Minibinder variants against a DUF4286 domain-containing protein

The target is a DUF4286 domain-containing protein from Flavobacteriales.

Target sequence: MSILSITFHSTENIKNDWENYLENELHQMVENLFDVEKYILSEVNSEMINEGTNTNLLLVFDDDEKRLDFLEIEIKNIEERITEKFGEEVMVFVTFLNPRKSRF

Starting minibinder: MSLQERVDELLKELRENKNSDHTKRFEIAFGIIVAFMKEPSFSKELVEQVISALREVFNEFEVERLKEKLWKVYDKKNS

Structure prediction before any mutation:
């Protein structure tokens, strides 16, 4: 089991547009992804950032190969769509998580 | 407050959180990038200082993506 963590930062200027994008486009896009076993889309609670919002998307894959394939293809597509729509107002960053323990 | 002073504060916060969850570490890194985006100009040396500090907290893959964004911000101000 392999996890890809995608963190989005959206500025205050586009907060409503970002919320609409999450519900209408990003959520639907994730539902249509192949090879993603499970996902969790979350708003990040933080007392440190008073400007903008952070959103996290955890993607669960069966193995490292599927995660790598997703990173090489789908992440680029996601970043391009977001940049086209929001430019610099949404930043996208990705990290790998290696699960140690889980219960679903 | 100068950009250097703001960056120094944020890097201190980042180092204090080096063992924190990845979303919190990215949160602080986003704050650094926003600080650069708001300034009309800044030096290459400051960008390199930030990149060096990011290597202490983030892995190579994460650093490369943050570094790309920082240099893109720098290039826009010097185009």
């Amino acid at each position: 089991m392999s996890i890809l963590s995608i963190t989005f930062h959206s500025t205050e200027n586009i907060k409503n547009d970002w919320e609409n994008y999450l519900e209408n486009e990003l959520h639907q896009m994730v539902e249509n992804l192949f090879d993603v076993e499970k996902y969790i889309l979350s708003e990040v609670n933080s007392e440190m950032i008073n400007e903008g919002t952070n959103t996290n998307l955890l993607l669960v894959f069966d193995d490292d190969e599927k995660r790598l394939d997703f990173l090489e293809i789908e992440i680029k597509n996601i970043e391009e769509r977001i940049t086209e729509k929001f430019g610099e107002e949404v930043m996208v960053f990705v990290t790998f998580l290696n699960p140690r323990k889980s219960r679903f | 407050m100068s950009l250097q002073e703001r960056v120094d504060e944020l890097l201190k916060e980042l180092r204090e959180n080096k063992n924190s969850d990845h979303t919190k570490r990215f949160e602080i890194a986003f704050g650094i990038i926003v600080a650069f985006m708001k300034e009309p100009s800044f030096s290459k040396e400051l960008v390199e200082q930030v990149i060096s500090a990011l290597r202490e907290v983030f892995n190579e893959f994460e650093v490369e993506r943050l570094k790309e964004k920082l240099w893109k911000v720098y290039d826009k101000k010097n185009s």

Every structure and binding outcome described here comes from computation, and none from measurement.

1. The binder mutation E62→F, in helix 4, reduces predicted binding relative to the starting design. The glutamate lies against T95 on a target strand and hydrogen-bonds to it. Phenylalanine is bulkier and cannot make that bond, which may explain the loss, although the variant cannot be placed reliably on the target. The starting design remains the current lead.

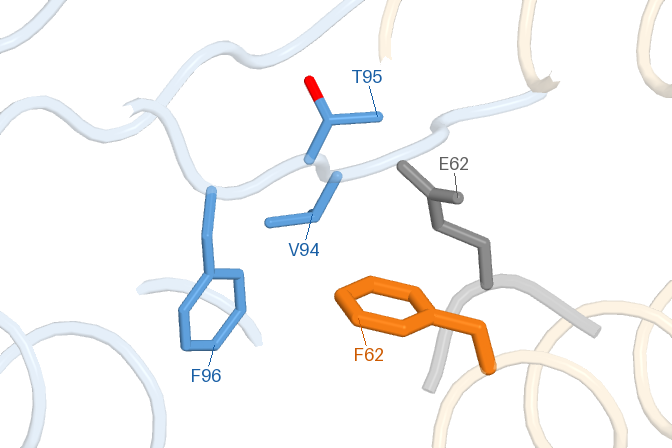
E62→F beside target V94, T95 and F96, with the old side chain in gray, the new one in orange and target residues in blue. Only one of the repeated predictions is pictured each time, with dashes for its possible hydrogen bonds; the discussion ignores those that don't recur across predictions.

2. With E13→S, in helix 1, predicted binding is essentially unchanged. The glutamate rests against M48 in a target loop, whereas the shorter serine only grazes it. The original contact apparently contributes little, and the mutation is not kept.

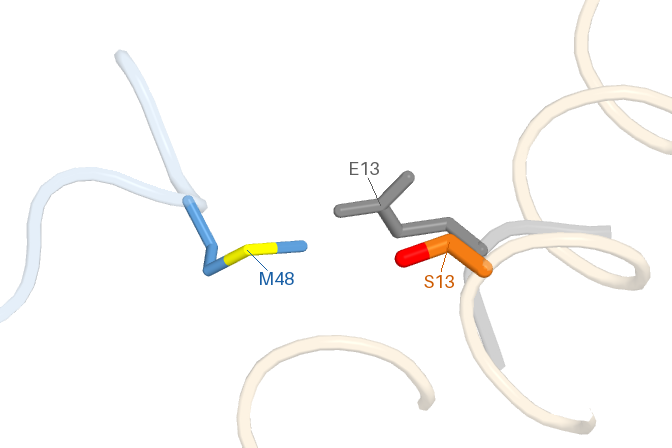
E13→S beside target M48.

3. H22→R, in helix 2, is computed to be unfavorable. The histidine fits against target strand residues S5, T95 and L97 and hydrogen-bonds to S5. The arginine variant gives no dependable model of the complex, but a long, charged chain is plausibly a poor substitute for a compact polar ring here. H22 stays.

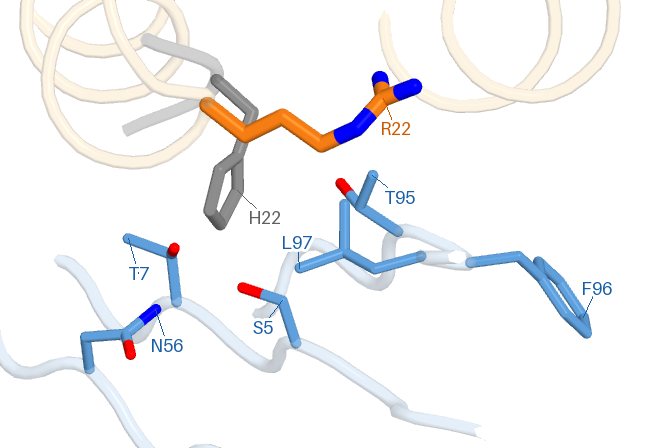
H22→R with target residues including S5, T95 and L97.

4. Computed binding goes down with E62→S. The placement of this variant is uncertain, so its contacts are unknown. Serine can form hydrogen bonds but may be too short to reach target T95 as glutamate does. Taken with the phenylalanine result, this suggests that the position needs both reach and polarity, and E62 is retained.

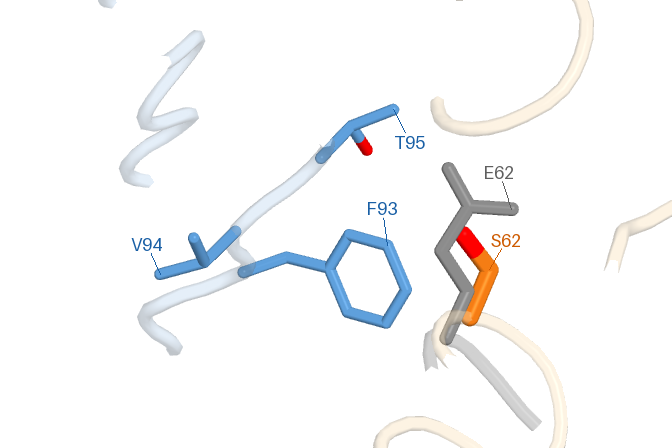
E62→S beside target F93, V94 and T95.

5. F26→A, in helix 2, is expected to enhance affinity greatly. The phenylalanine contacts target F93 and T95, while the alanine sits against target T7 and F93. Elsewhere, binder F30 gains contact with target F8 and V92, and binder F58 reaches target F93. Binder K38 loses its salt bridge to target E51, and binder R65 leaves target F93. The large ring probably keeps neighboring side chains from settling onto the target's strands. This variant becomes the current lead.

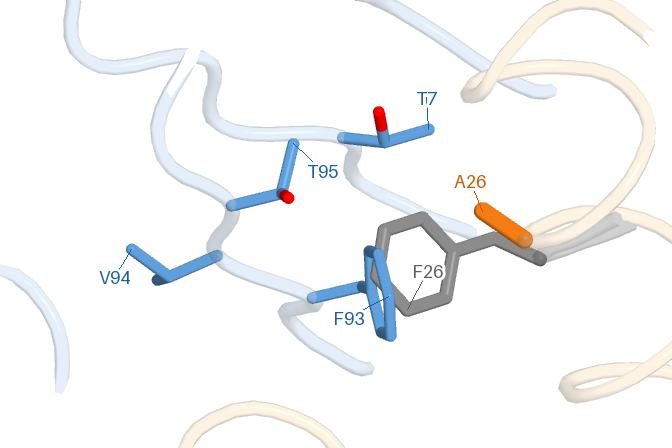
F26→A with target T7, F93, V94 and T95.

6. Together, F30→N in helix 2 and L66→Q in helix 4 sharply reduce predicted binding. In the current lead, F30 spreads across target T7, F8, H9, M91, V92 and F93, and L66 also meets target F93. No reliable bound arrangement emerges for the variant. Polar amides are likely a poor match for this largely nonpolar patch, but the effects of the two mutations cannot be separated. Neither is kept.

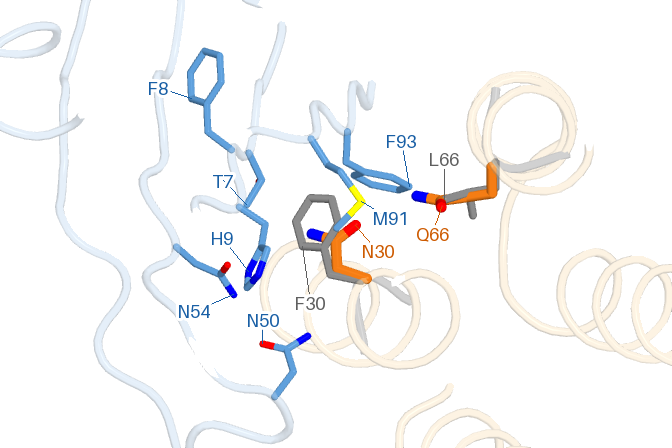
F30→N and L66→Q, superimposed on the earlier design's pose, with target residues including T7, H9, M91 and F93.

7. The F30→I variant underperforms the current lead in silico. Isoleucine still touches target T7, H9, M91 and F93, but misses F8 and V92. Binder H22 loses contact with target T95, binder E62 loses its hydrogen bond to that threonine, and binder K69 leaves target M91. A restored salt bridge from binder K38 to target E51 and a new hydrogen bond from K69 to the target V92 backbone do not compensate. Hydrophobicity alone seems insufficient without the broad aromatic face, and F30 stays.

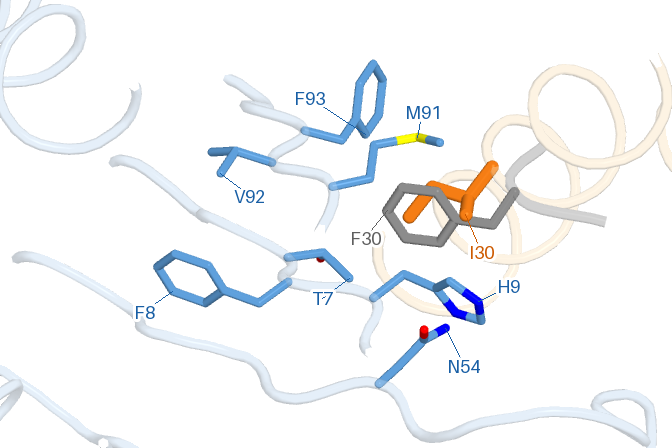
F30→I with target residues including T7, F8, H9, M91, V92 and F93.

8. Computed binding goes up markedly with R65→Q, in helix 4. The arginine forms a salt bridge with target E79. Glutamine instead lies along target F93 and V94 and hydrogen-bonds to the V94 backbone. Binder K38 also pairs with target E51, and binder K69 bonds to the backbone of target V92, although binder F30 loses contact with that valine. A close fit to the strand, secured through its backbone, appears to be worth more than the original charge pair. The variant, carrying A26 and Q65, is now the current lead.

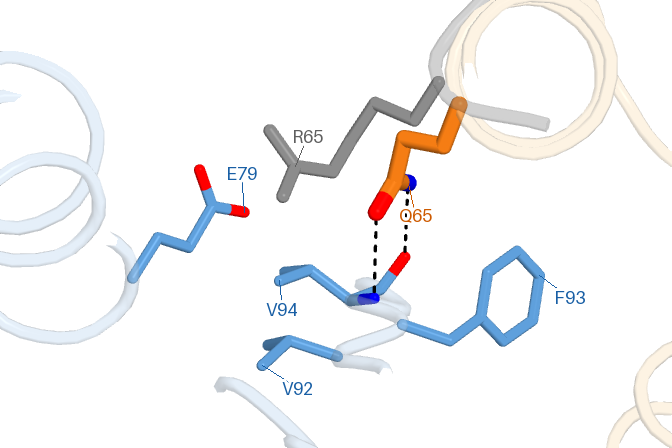
R65→Q with target E79, V92, F93 and V94.

9. F58→I, in a binder loop, leaves predicted binding about where it was. The phenylalanine touches target F93, whereas isoleucine makes no persistent contact with the target. The ring may be dispensable because other binder side chains also cover target F93. The current lead stands.

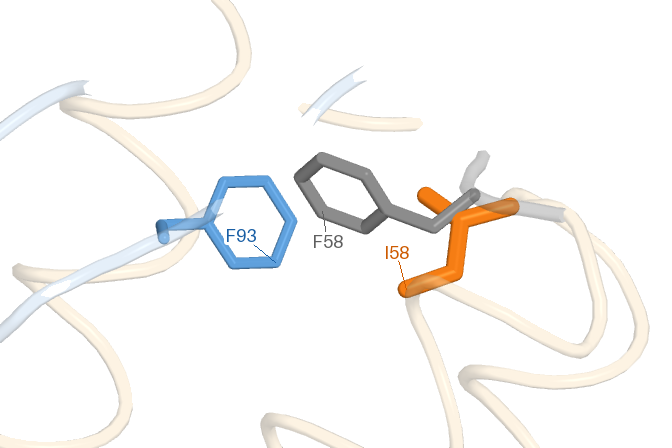
F58→I beside target F93.

10. K76→T, in helix 4, is computed to be neutral. Lysine lies against target loop residue E88 and forms a salt bridge with it, and threonine maintains neither interaction. Ion pairs often yield little net benefit when water competes for the charges, which may be the case here. The mutation is not carried forward.

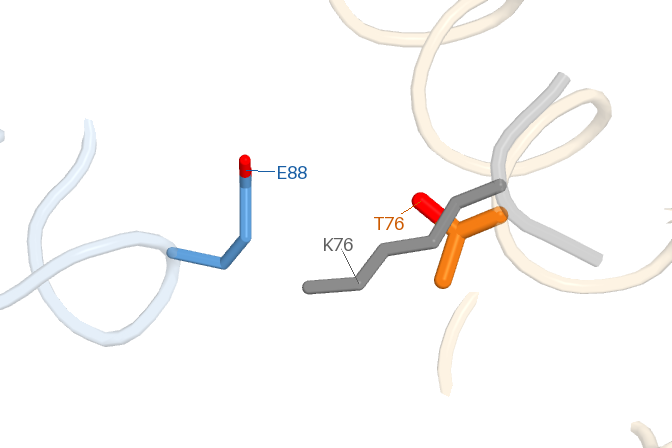
K76→T beside target E88.

11. Predicted binding holds steady with T23→V, in helix 2. Threonine contacts target N56, while valine, similar in size but lacking the hydroxyl, meets target V44. Binder E27 gains a hydrogen bond to target N54. The hydroxyl appears unnecessary, but the exchange brings no clear advantage and is not adopted.

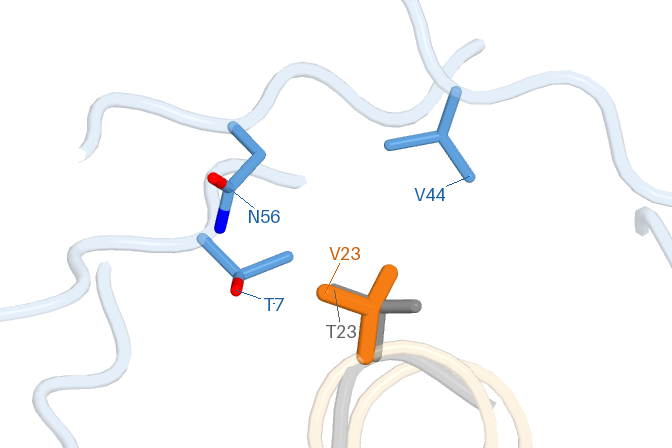
T23→V with target T7, V44 and N56.

12. The K72→N variant, altered in helix 4, performs much like the current lead in silico. The lysine only brushes target E88, and asparagine has no lasting contact, so there is probably little to lose. The current lead is retained.

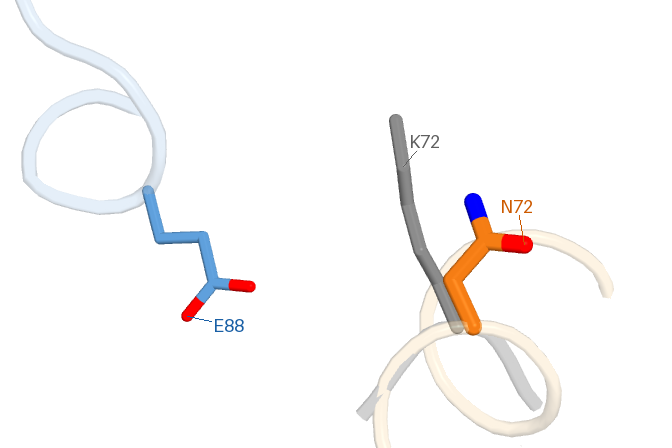
K72→N beside target E88.

13. Combining I33→L in helix 2 with Q65→M is expected to reduce affinity. Leucine contacts target M91 as isoleucine does. Methionine still lies along target F93 and V94 but lacks the amide that bonds to the V94 backbone. Binder A29 and F30 gain contacts, while binder H22 and K69 lose theirs with target T95 and M91, respectively. The missing hydrogen bond is a plausible cause, though neither mutation is tested alone. Both are set aside.

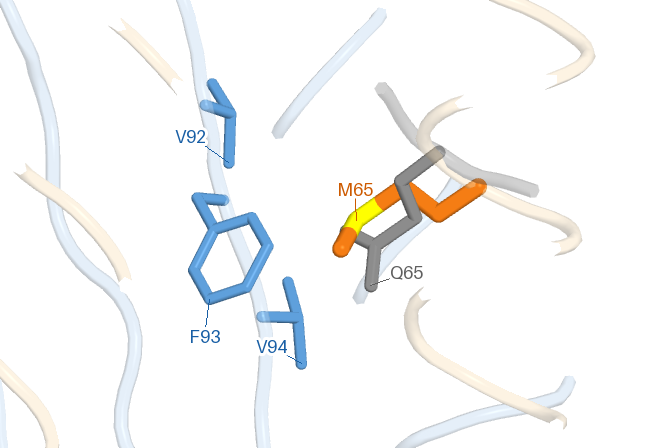
Q65→M with target V92, F93 and V94.

14. With E13→L and T23→L together, predicted binding is improved. L13 rests against target M48, which the glutamate only skims in the current lead, and L23 preserves the contact with target N56. Binder K24 now also meets target M48, while binder E27 gains contact with target I49 and a hydrogen bond to the target E47 backbone. Binder A26 and F30 lose their contacts with target T7 and F8, respectively. Closer engagement of the target loop may account for the gain, but neither leucine can be credited alone. Both enter the current lead.

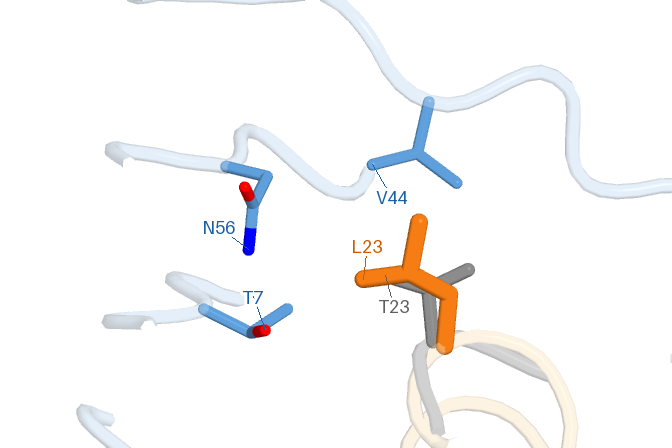
T23→L with target T7, V44 and N56.

15. Q65→E makes little difference to computed binding. Glutamate keeps the contacts with target F93 and V94 and the hydrogen bond to the V94 backbone, although it brings a negative charge close to target E79. Shape and backbone bonding seem to matter more here than neutrality. Q65 is retained.

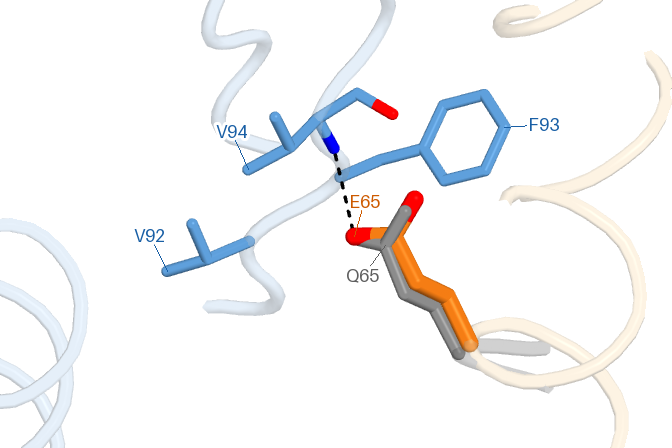
Q65→E with target V92, F93 and V94.

16. Predicted affinity is about the same after K38→R, in helix 2. Arginine preserves the salt bridge to target E51 and adds close contact with that residue. Either positive side chain appears to serve, and the current lead keeps its lysine.

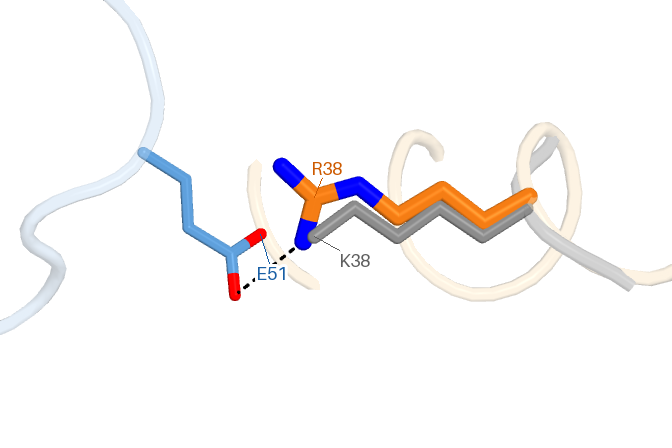
K38→R beside target E51.

17. L66→F has no appreciable effect on computed binding. Both side chains lie against target F93. The site seems to accept the larger nonpolar group without gaining from its aromatic character, and the mutation is not kept.

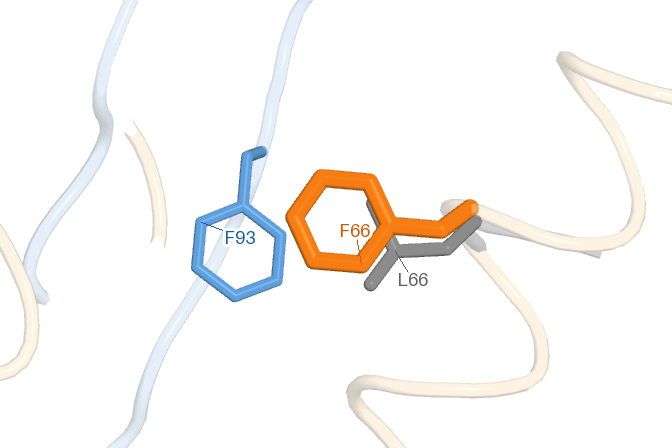
L66→F beside target F93.

The best design overall is variant 14, which carries E13→L, T23→L, F26→A and R65→Q and far outperforms the starting design in silico.

Final sequence: MSLQERVDELLKLLRENKNSDHLKRAEIAFGIIVAFMKEPSFSKELVEQVISALREVFNEFEVEQLKEKLWKVYDKKNS

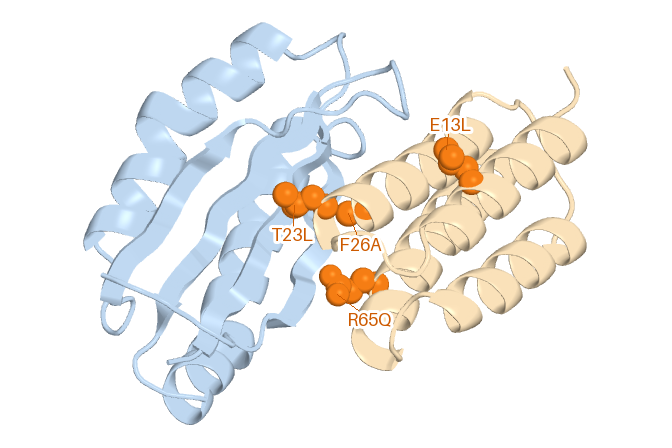
The final complex, with the target in pale blue, the binder in pale orange and the side chains that differ from the start as orange spheres.

The predictions favor a binder whose helices 2 and 4 lie closely over the target's strands, especially the stretch from M91 to L97. On helix 2, they favor a small residue at position 26, a broad aromatic ring at 30, and histidine at 22 to bond with target S5. On helix 4, they favor glutamate at 62, reaching target T95, and glutamine or glutamate at 65, bonding to the target V94 backbone. Leucine and phenylalanine serve about equally at 66. Leucines at binder positions 13 and 23 are favored as a pair, in a design where binder E27 hydrogen-bonds to the backbone of the target loop from E47 to I49.

Binder positions 38, 58, 72 and 76 tolerate the substitutions tried, and the salt bridges to target E79 and E88 appear dispensable. The predictions argue against bulk at binder position 26, isoleucine at 30, arginine at 22 or 65, and phenylalanine or serine at 62. They also disfavor polar amides at 30 and 66 together, and leucine at 33 combined with methionine at 65.